# Fitting a minibinder to a DUF1805 domain-containing protein

How do you cover a spread of greasy side chains without stranding the polar groups among them? That is the problem posed by this site on a DUF1805 domain-containing protein, where strands rich in valine, leucine and isoleucine also carry lysines and adjoin partly polar loops.

The target sequence is: MVVYVSLSIIVVKLIKQEGKKFFGIKVDLGNAPLLIIKGESGYVMCGYLNINVAEKLGDIAAMVRGVKTIDEILDKEIYAVTSKAKELGIREGMKVHEILKLL

The starting binder, 71 residues long, is: MEKLDKEEIEEFFEFMIPTIKLVFKLAKANGKDTEKLKSKFKEFFKSVRKNFSNKEALKEFLEALEEILKS

Predicted structure:
Amino acid sequence: MVVYVSLSIIVVKLIKQEGKKFFGIKVDLGNAPLLIIKGESGYVMCGYLNINVAEKLGDIAAMVRGVKTIDEILDKEIYAVTSKAKELGIREGMKVHEILKLL
Amino acid sequence: MEKLDKEEIEEFFEFMIPTIKLVFKLAKANGKDTEKLKSKFKEFFKSVRKNFSNKEALKEFLEALEEILKS
């Protein structure tokens, strides 16, 4: 894992779990951070972004809230999902670490 | 500050590029200020360059990252 914090407000992290790899990114935009963990097929994002946009794009996506760091995402409950994510068995109330392998 | 070997650096950037592309795709689709994002990523890439000694491997990935900023 490599974390670079300079004059930049961007933090990145390569996550390895169960033989799969995921990439977390945090961008501090002043008000609320943009936070995403991306897998091969889908991603988890914070409330800065709109789940309805991800739905229109046809993405496998799930949302969490109340997070400030990439690592906090892993233990948060999913509160919204796209229809494509539902097809994979991703549901509201599940914790992110339980469904990472499906992304 | 953590140091990565050549293989770890290549792996890191291989996954970083599609993730940054996703960030810009979602920011644009959500009507967010992509110019502010570009500015912050330019600063971030300068920081990455400082912490990375293998210029050959870094050059290729930095070119790919700069192409993302042209969108």

Nothing here is measured: every structure and outcome is a prediction. Each round makes one or more swaps in the parent, the best binder so far.

## Round 1: S47Q

What happens to binding with S47Q? It is predicted to stay put. On the binder's second helix, S47 has no steady partner, while the longer glutamine reaches target L7. A new contact need not bring a benefit, and the parent stays.

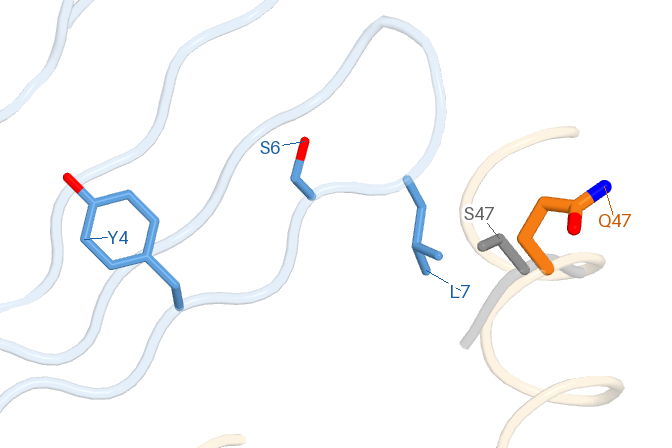
S47Q is shown with the old side chain gray, the new one orange, and target Y4, S6 and L7 blue. In every panel, a dashed line is a polar contact in that particular model; the text goes by what most predictions agree on, which may be fewer bonds.

## Round 2: L37Q

Would L37Q be a gain or a loss? A large predicted loss. L37, on the second helix, rests against target V27, whereas the variant cannot be placed reliably. A polar amide probably suits this greasy spot poorly, and leucine stays.

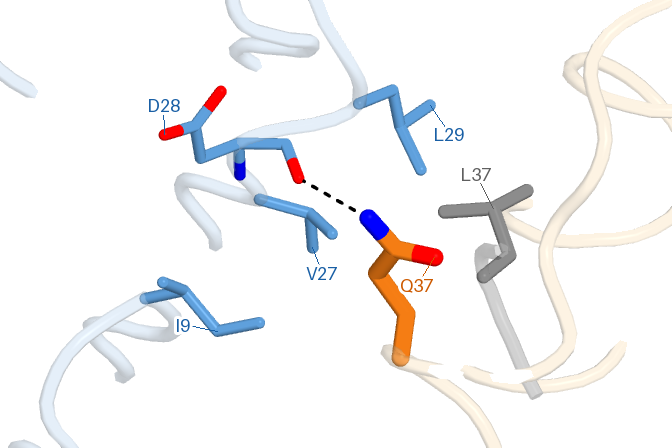
L37Q is shown with target I9, V27, D28 and L29.

## Round 3: N30D

Does N30D weaken or strengthen binding? It strengthens predicted binding and enters the parent. On the first helix, binder N30 touches target L49 and V53 and hydrogen-bonds to the backbone of target N50. Aspartate keeps V53 and both touches and hydrogen-bonds to N50.

Binder L22, K25 and L26 also gain target I36, L57 and A54, respectively. This snugger fit may outweigh losing K25's salt bridge to target D59 and F41's contact with target I25.

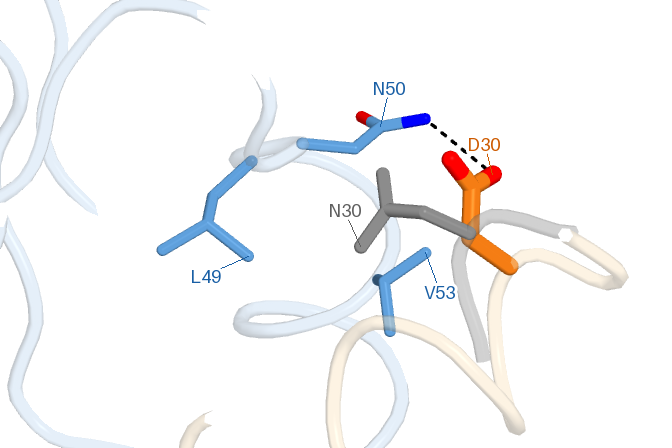
N30D is shown with target L49, N50 and V53.

## Round 4: L22F, K32W and E43M

Do L22F, K32W and E43M give the target a stronger partner? No, a far weaker one is predicted, and they are dropped. In the parent, L22 meets target I36, K38 and Y43, loop residue K32 meets target Y48, and E43 grazes target S8. The larger rings may crowd the interface, but without a trustworthy pose or separate swaps, the cause stays open.

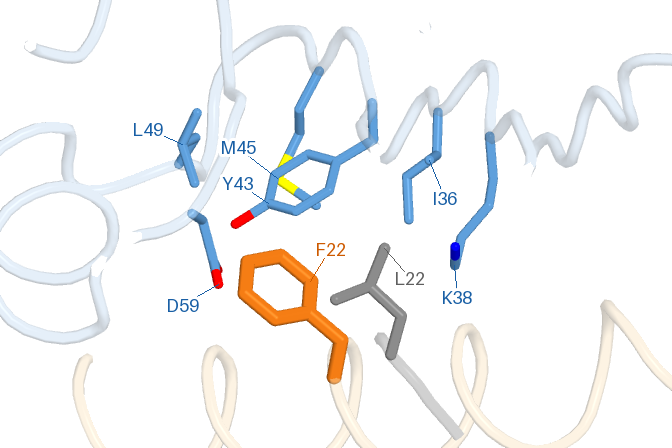
L22F is shown with target I36, K38 and Y43.

## Round 5: E8Q

Suppose E8Q goes in: how does binding respond? It holds level in the prediction. E8, on the first helix, has no lasting contact, and glutamine only brushes target M1. This peripheral charge seems unimportant, and the parent stands.

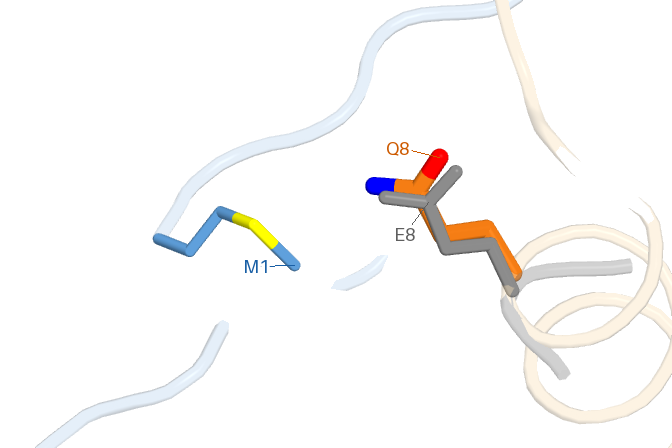
E8Q is shown with target M1.

## Round 6: F15H, D30N and L37M

Are F15H, D30N and L37M together a gain or a loss? Neither, as modelled, so none is kept. On the first helix, histidine preserves F15's contacts with target L14, K21 and F23. N30 resumes its original contacts, while M37 trades target V27 and L34 for L29. Opposing effects could be hiding in this tie.

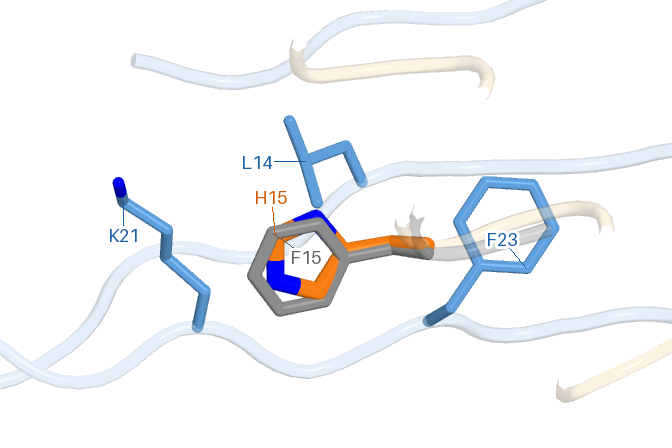
F15H is shown with target L14, K21 and F23.

## Round 7: S47V

Does S47V loosen or tighten binding? Predicted binding is steady. In this parent, S47 lies against target L7, whereas valine merely skims target S6. The greasier side chain apparently finds little to bury, and serine remains.

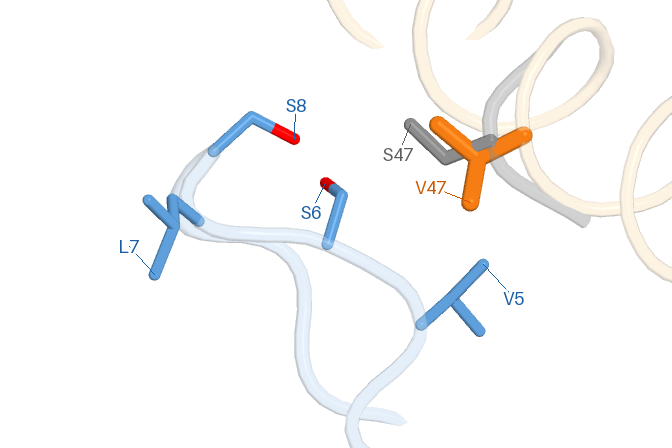
S47V is shown with target V5, S6, L7 and S8.

## Round 8: F41Y

Does F41Y make a stronger partner? No, a weaker one is predicted, so F41 stays. Both rings reach from the second helix to target I10 and V27, though binder K40 loses target L29. Tyrosine's hydroxyl may be costly to bury among side chains that cannot hydrogen-bond to it.

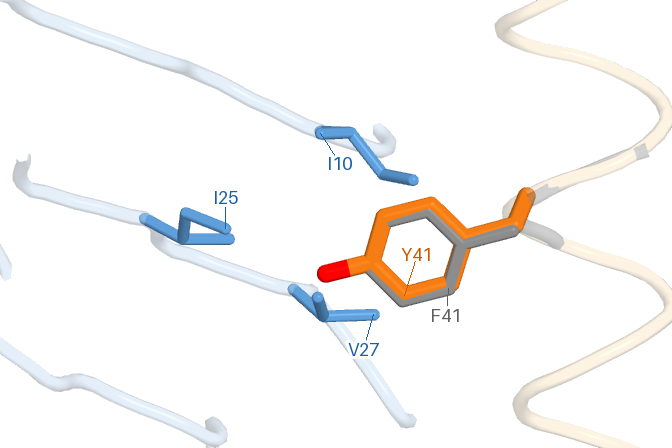
F41Y is shown with target I10, I25 and V27.

## Round 9: L26I, E43R and F44R

What follows from L26I, E43R and F44R? Predicted binding falls sharply, and the parent stands. F44, on the second helix, covers target V5, L7, I10 and V12. In a shifted pose, arginine instead meets target I9, I10 and the D28 backbone. I26 trades target A54 for V53, and R43 has no steady partner. Putting charge on a greasy patch is a plausible cause, though F44R is never tested alone.

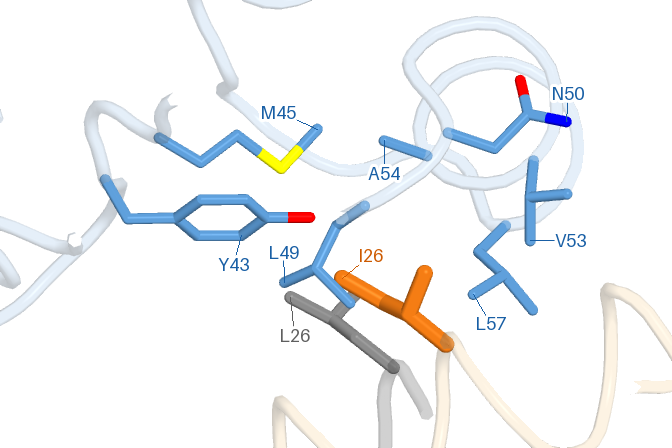
L26I is shown with target Y43, L49, V53 and A54.

## Round 10: K36I

Would K36I count as a gain or a loss? Neither is predicted, and lysine stays. K36, on the second helix, touches target L29 and hydrogen-bonds to its backbone, while isoleucine hardly reaches it. Perhaps water readily replaces that bond.

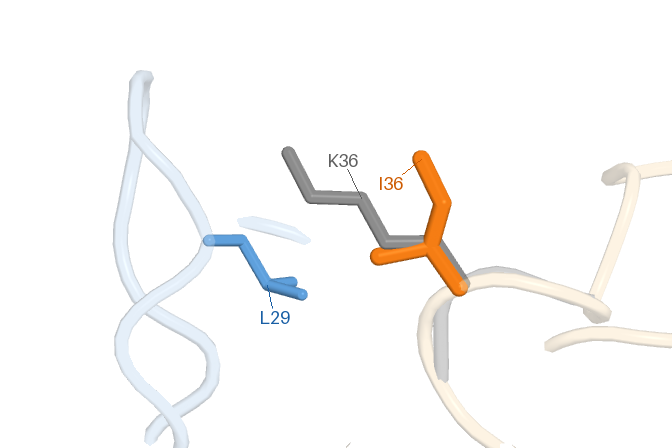
K36I is shown with target L29.

## Round 11: F41A

Does F41A weaken or strengthen binding? It weakens modelled binding and is discarded. Alanine loses target V27 and only grazes I10. Together with the tyrosine result, this suggests that position 41 needs both bulk and a nonpolar tip.

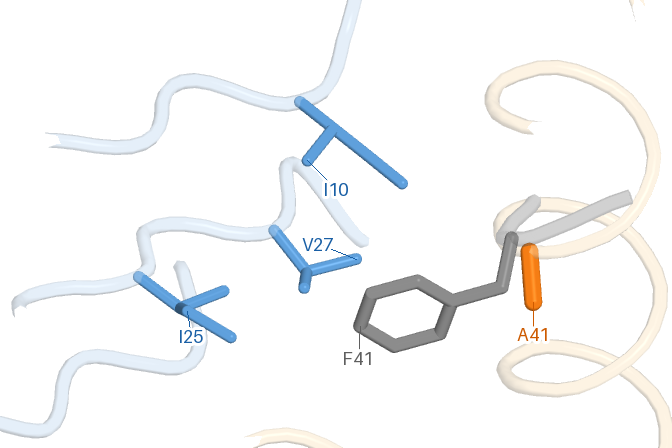
F41A is shown with target I10, I25 and V27.

## Round 12: L4H

Does L4H offer the target a stronger partner? No, an equivalent one by prediction. Neither side chain at this loop position engages the target consistently, which probably explains the tie. The parent is unchanged.

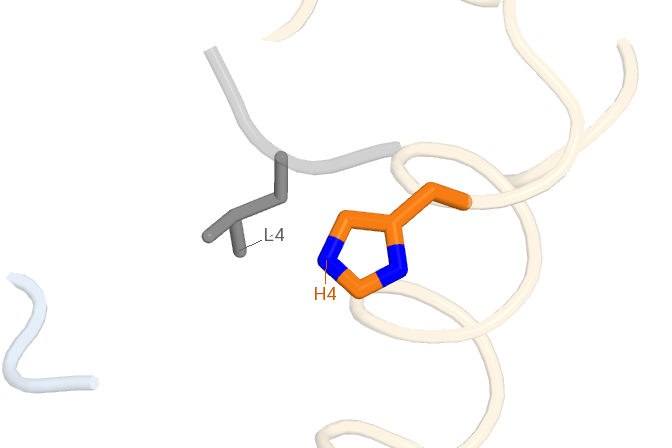
L4H is shown with the old binder laid onto the new pose and no target residue near enough to draw.

## Round 13: F15A

What does F15A do to binding? Computed binding stays about the same, and the swap is not kept. Alanine retains target F23 but gives up L14 and K21. Unlike the ring at binder position 41, this one appears dispensable.

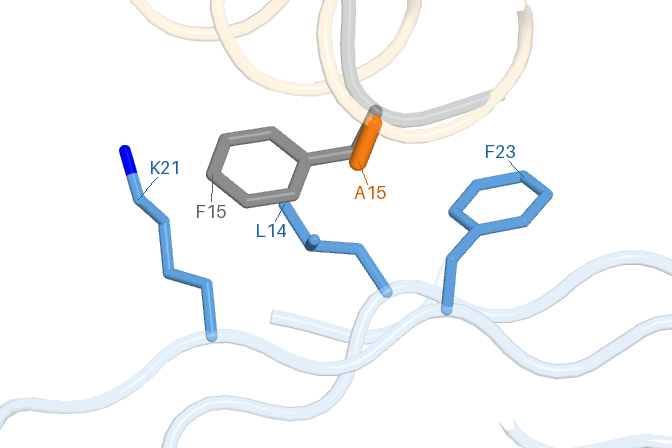
F15A is shown with target L14, K21 and F23.

## Round 14: E2I

Is E2I a gain or a loss? A predicted gain, and it joins the parent. E2, in the binder's opening loop, has no steady partner, but isoleucine settles against target L7, and binder F52 gains target V5. Covering more greasy surface may explain the benefit. Binder K32 also gains a hydrogen bond to the target Y48 backbone, but that bond appears in tied and losing variants too.

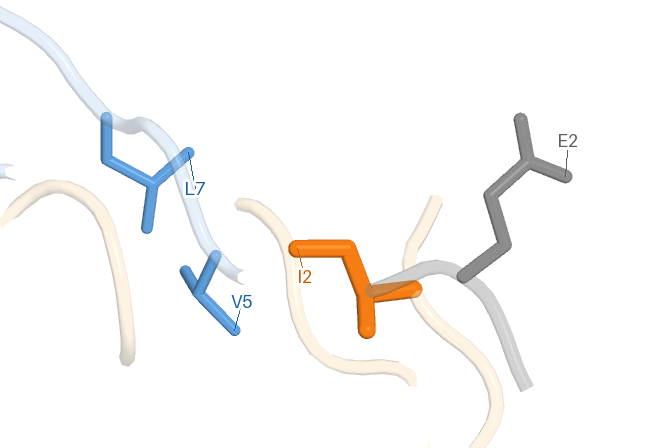
E2I is shown with target V5 and L7.

## Round 15: L22M

Is binding weaker or stronger with L22M? Weaker, as predicted, so leucine remains. Both first-helix side chains touch target I36, K38 and Y43. Elsewhere, binder T19 and L37 lose contacts while M16 and F41 gain them. Leucine's branched shape may fit better, but the contacts give no clear explanation.

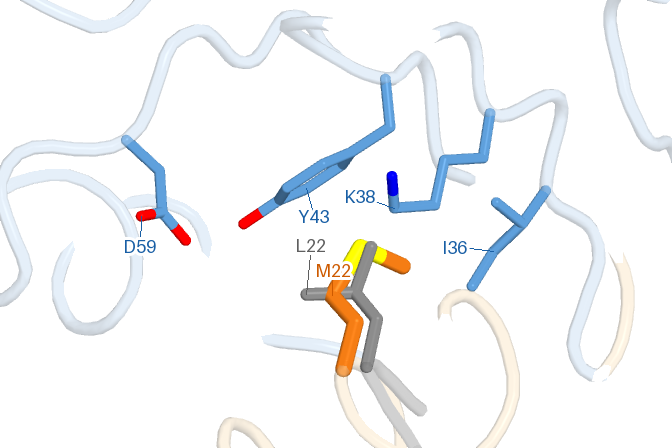
L22M is shown with target I36, K38, Y43 and D59.

## Round 16: E11R, I20A and L26A

Do E11R, I20A and L26A yield a stronger partner? No, the prediction is far weaker, and all are dropped. On the parent's first helix, E11 forms salt bridges with target K16 and K21, I20 brushes target I25, and L26 nestles against target Y43, L49 and A54. The variant has no dependable pose. Charge repulsion and lost packing are both plausible causes, but cannot be separated here.

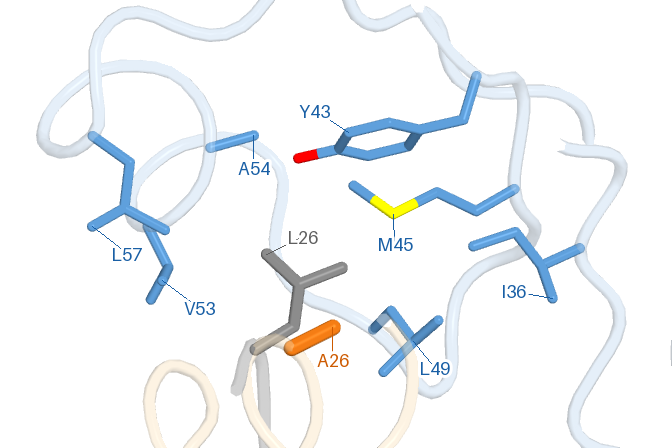
L26A is shown laid onto the parent's pose, with target Y43, L49 and A54.

## Round 17: F15S, K32R and K40L

What happens when F15S, K32R and K40L go in together? Predicted binding increases, and all three are kept. S15 retains only target F23, and R32 preserves lysine's packing and backbone hydrogen bond with target Y48. On the second helix, L40 keeps target I9 but gives up V27, L29 and a hydrogen bond to the D28 backbone. These contacts do not explain the improvement, and no single swap can take the credit.

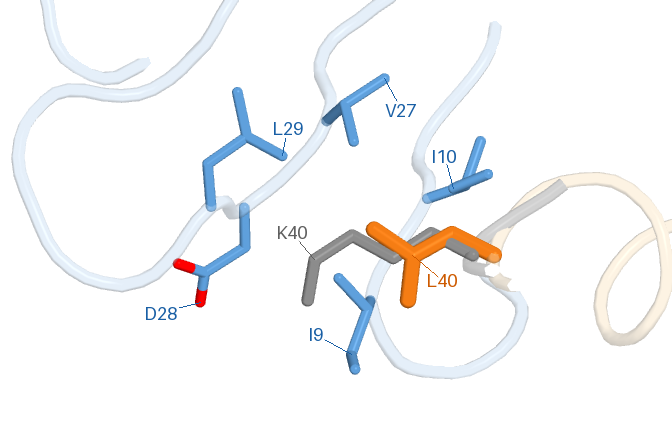
K40L is shown with target I9, V27, D28 and L29.

## What this target wants

The best design carries E2I, F15S, N30D, K32R and K40L, and is predicted to bind far better than the start, with a confidently modelled interface.

Its sequence is: MIKLDKEEIEEFFESMIPTIKLVFKLAKADGRDTEKLKSLFKEFFKSVRKNFSNKEALKEFLEALEEILKS

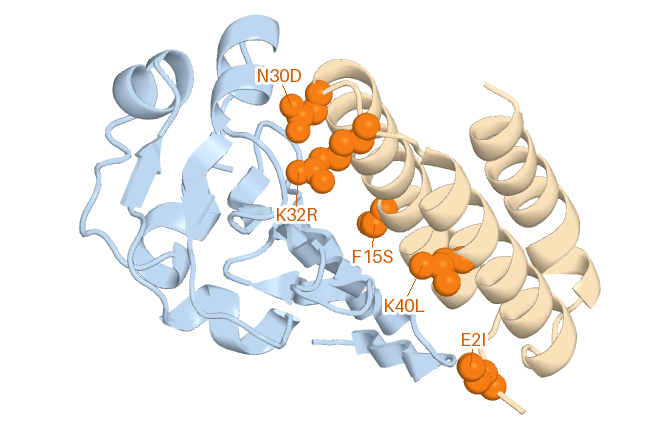
The final complex shows the target pale blue, the binder pale orange, and side chains that differ from the start as orange spheres.

The predictions favor a nonpolar core on the binder: leucines at 22 and 37 and phenylalanine at 41, each supported by single swaps. L26 and F44 also appear to carry the interface, though they change only in groups, and the untested F12 covers target V3, V5, V12, L14 and F23.

Around that core, they favor aspartate at 30 beside target N50 and, less certainly, glutamate at 11 facing target K16 and K21. Isoleucine is preferred to glutamate at 2, although its contact with target L7 is not a steady feature of the final model. S15, R32 and L40 are favored as a set, while positions 4, 8, 36 and 47 tolerate the swaps tried.

The predictions argue against glutamine at 37, methionine at 22, and either shrinking F41 or adding a hydroxyl to it. More tentatively, they discourage positive charge at 11 or 44, where it would face the target's lysines or its greasy strands.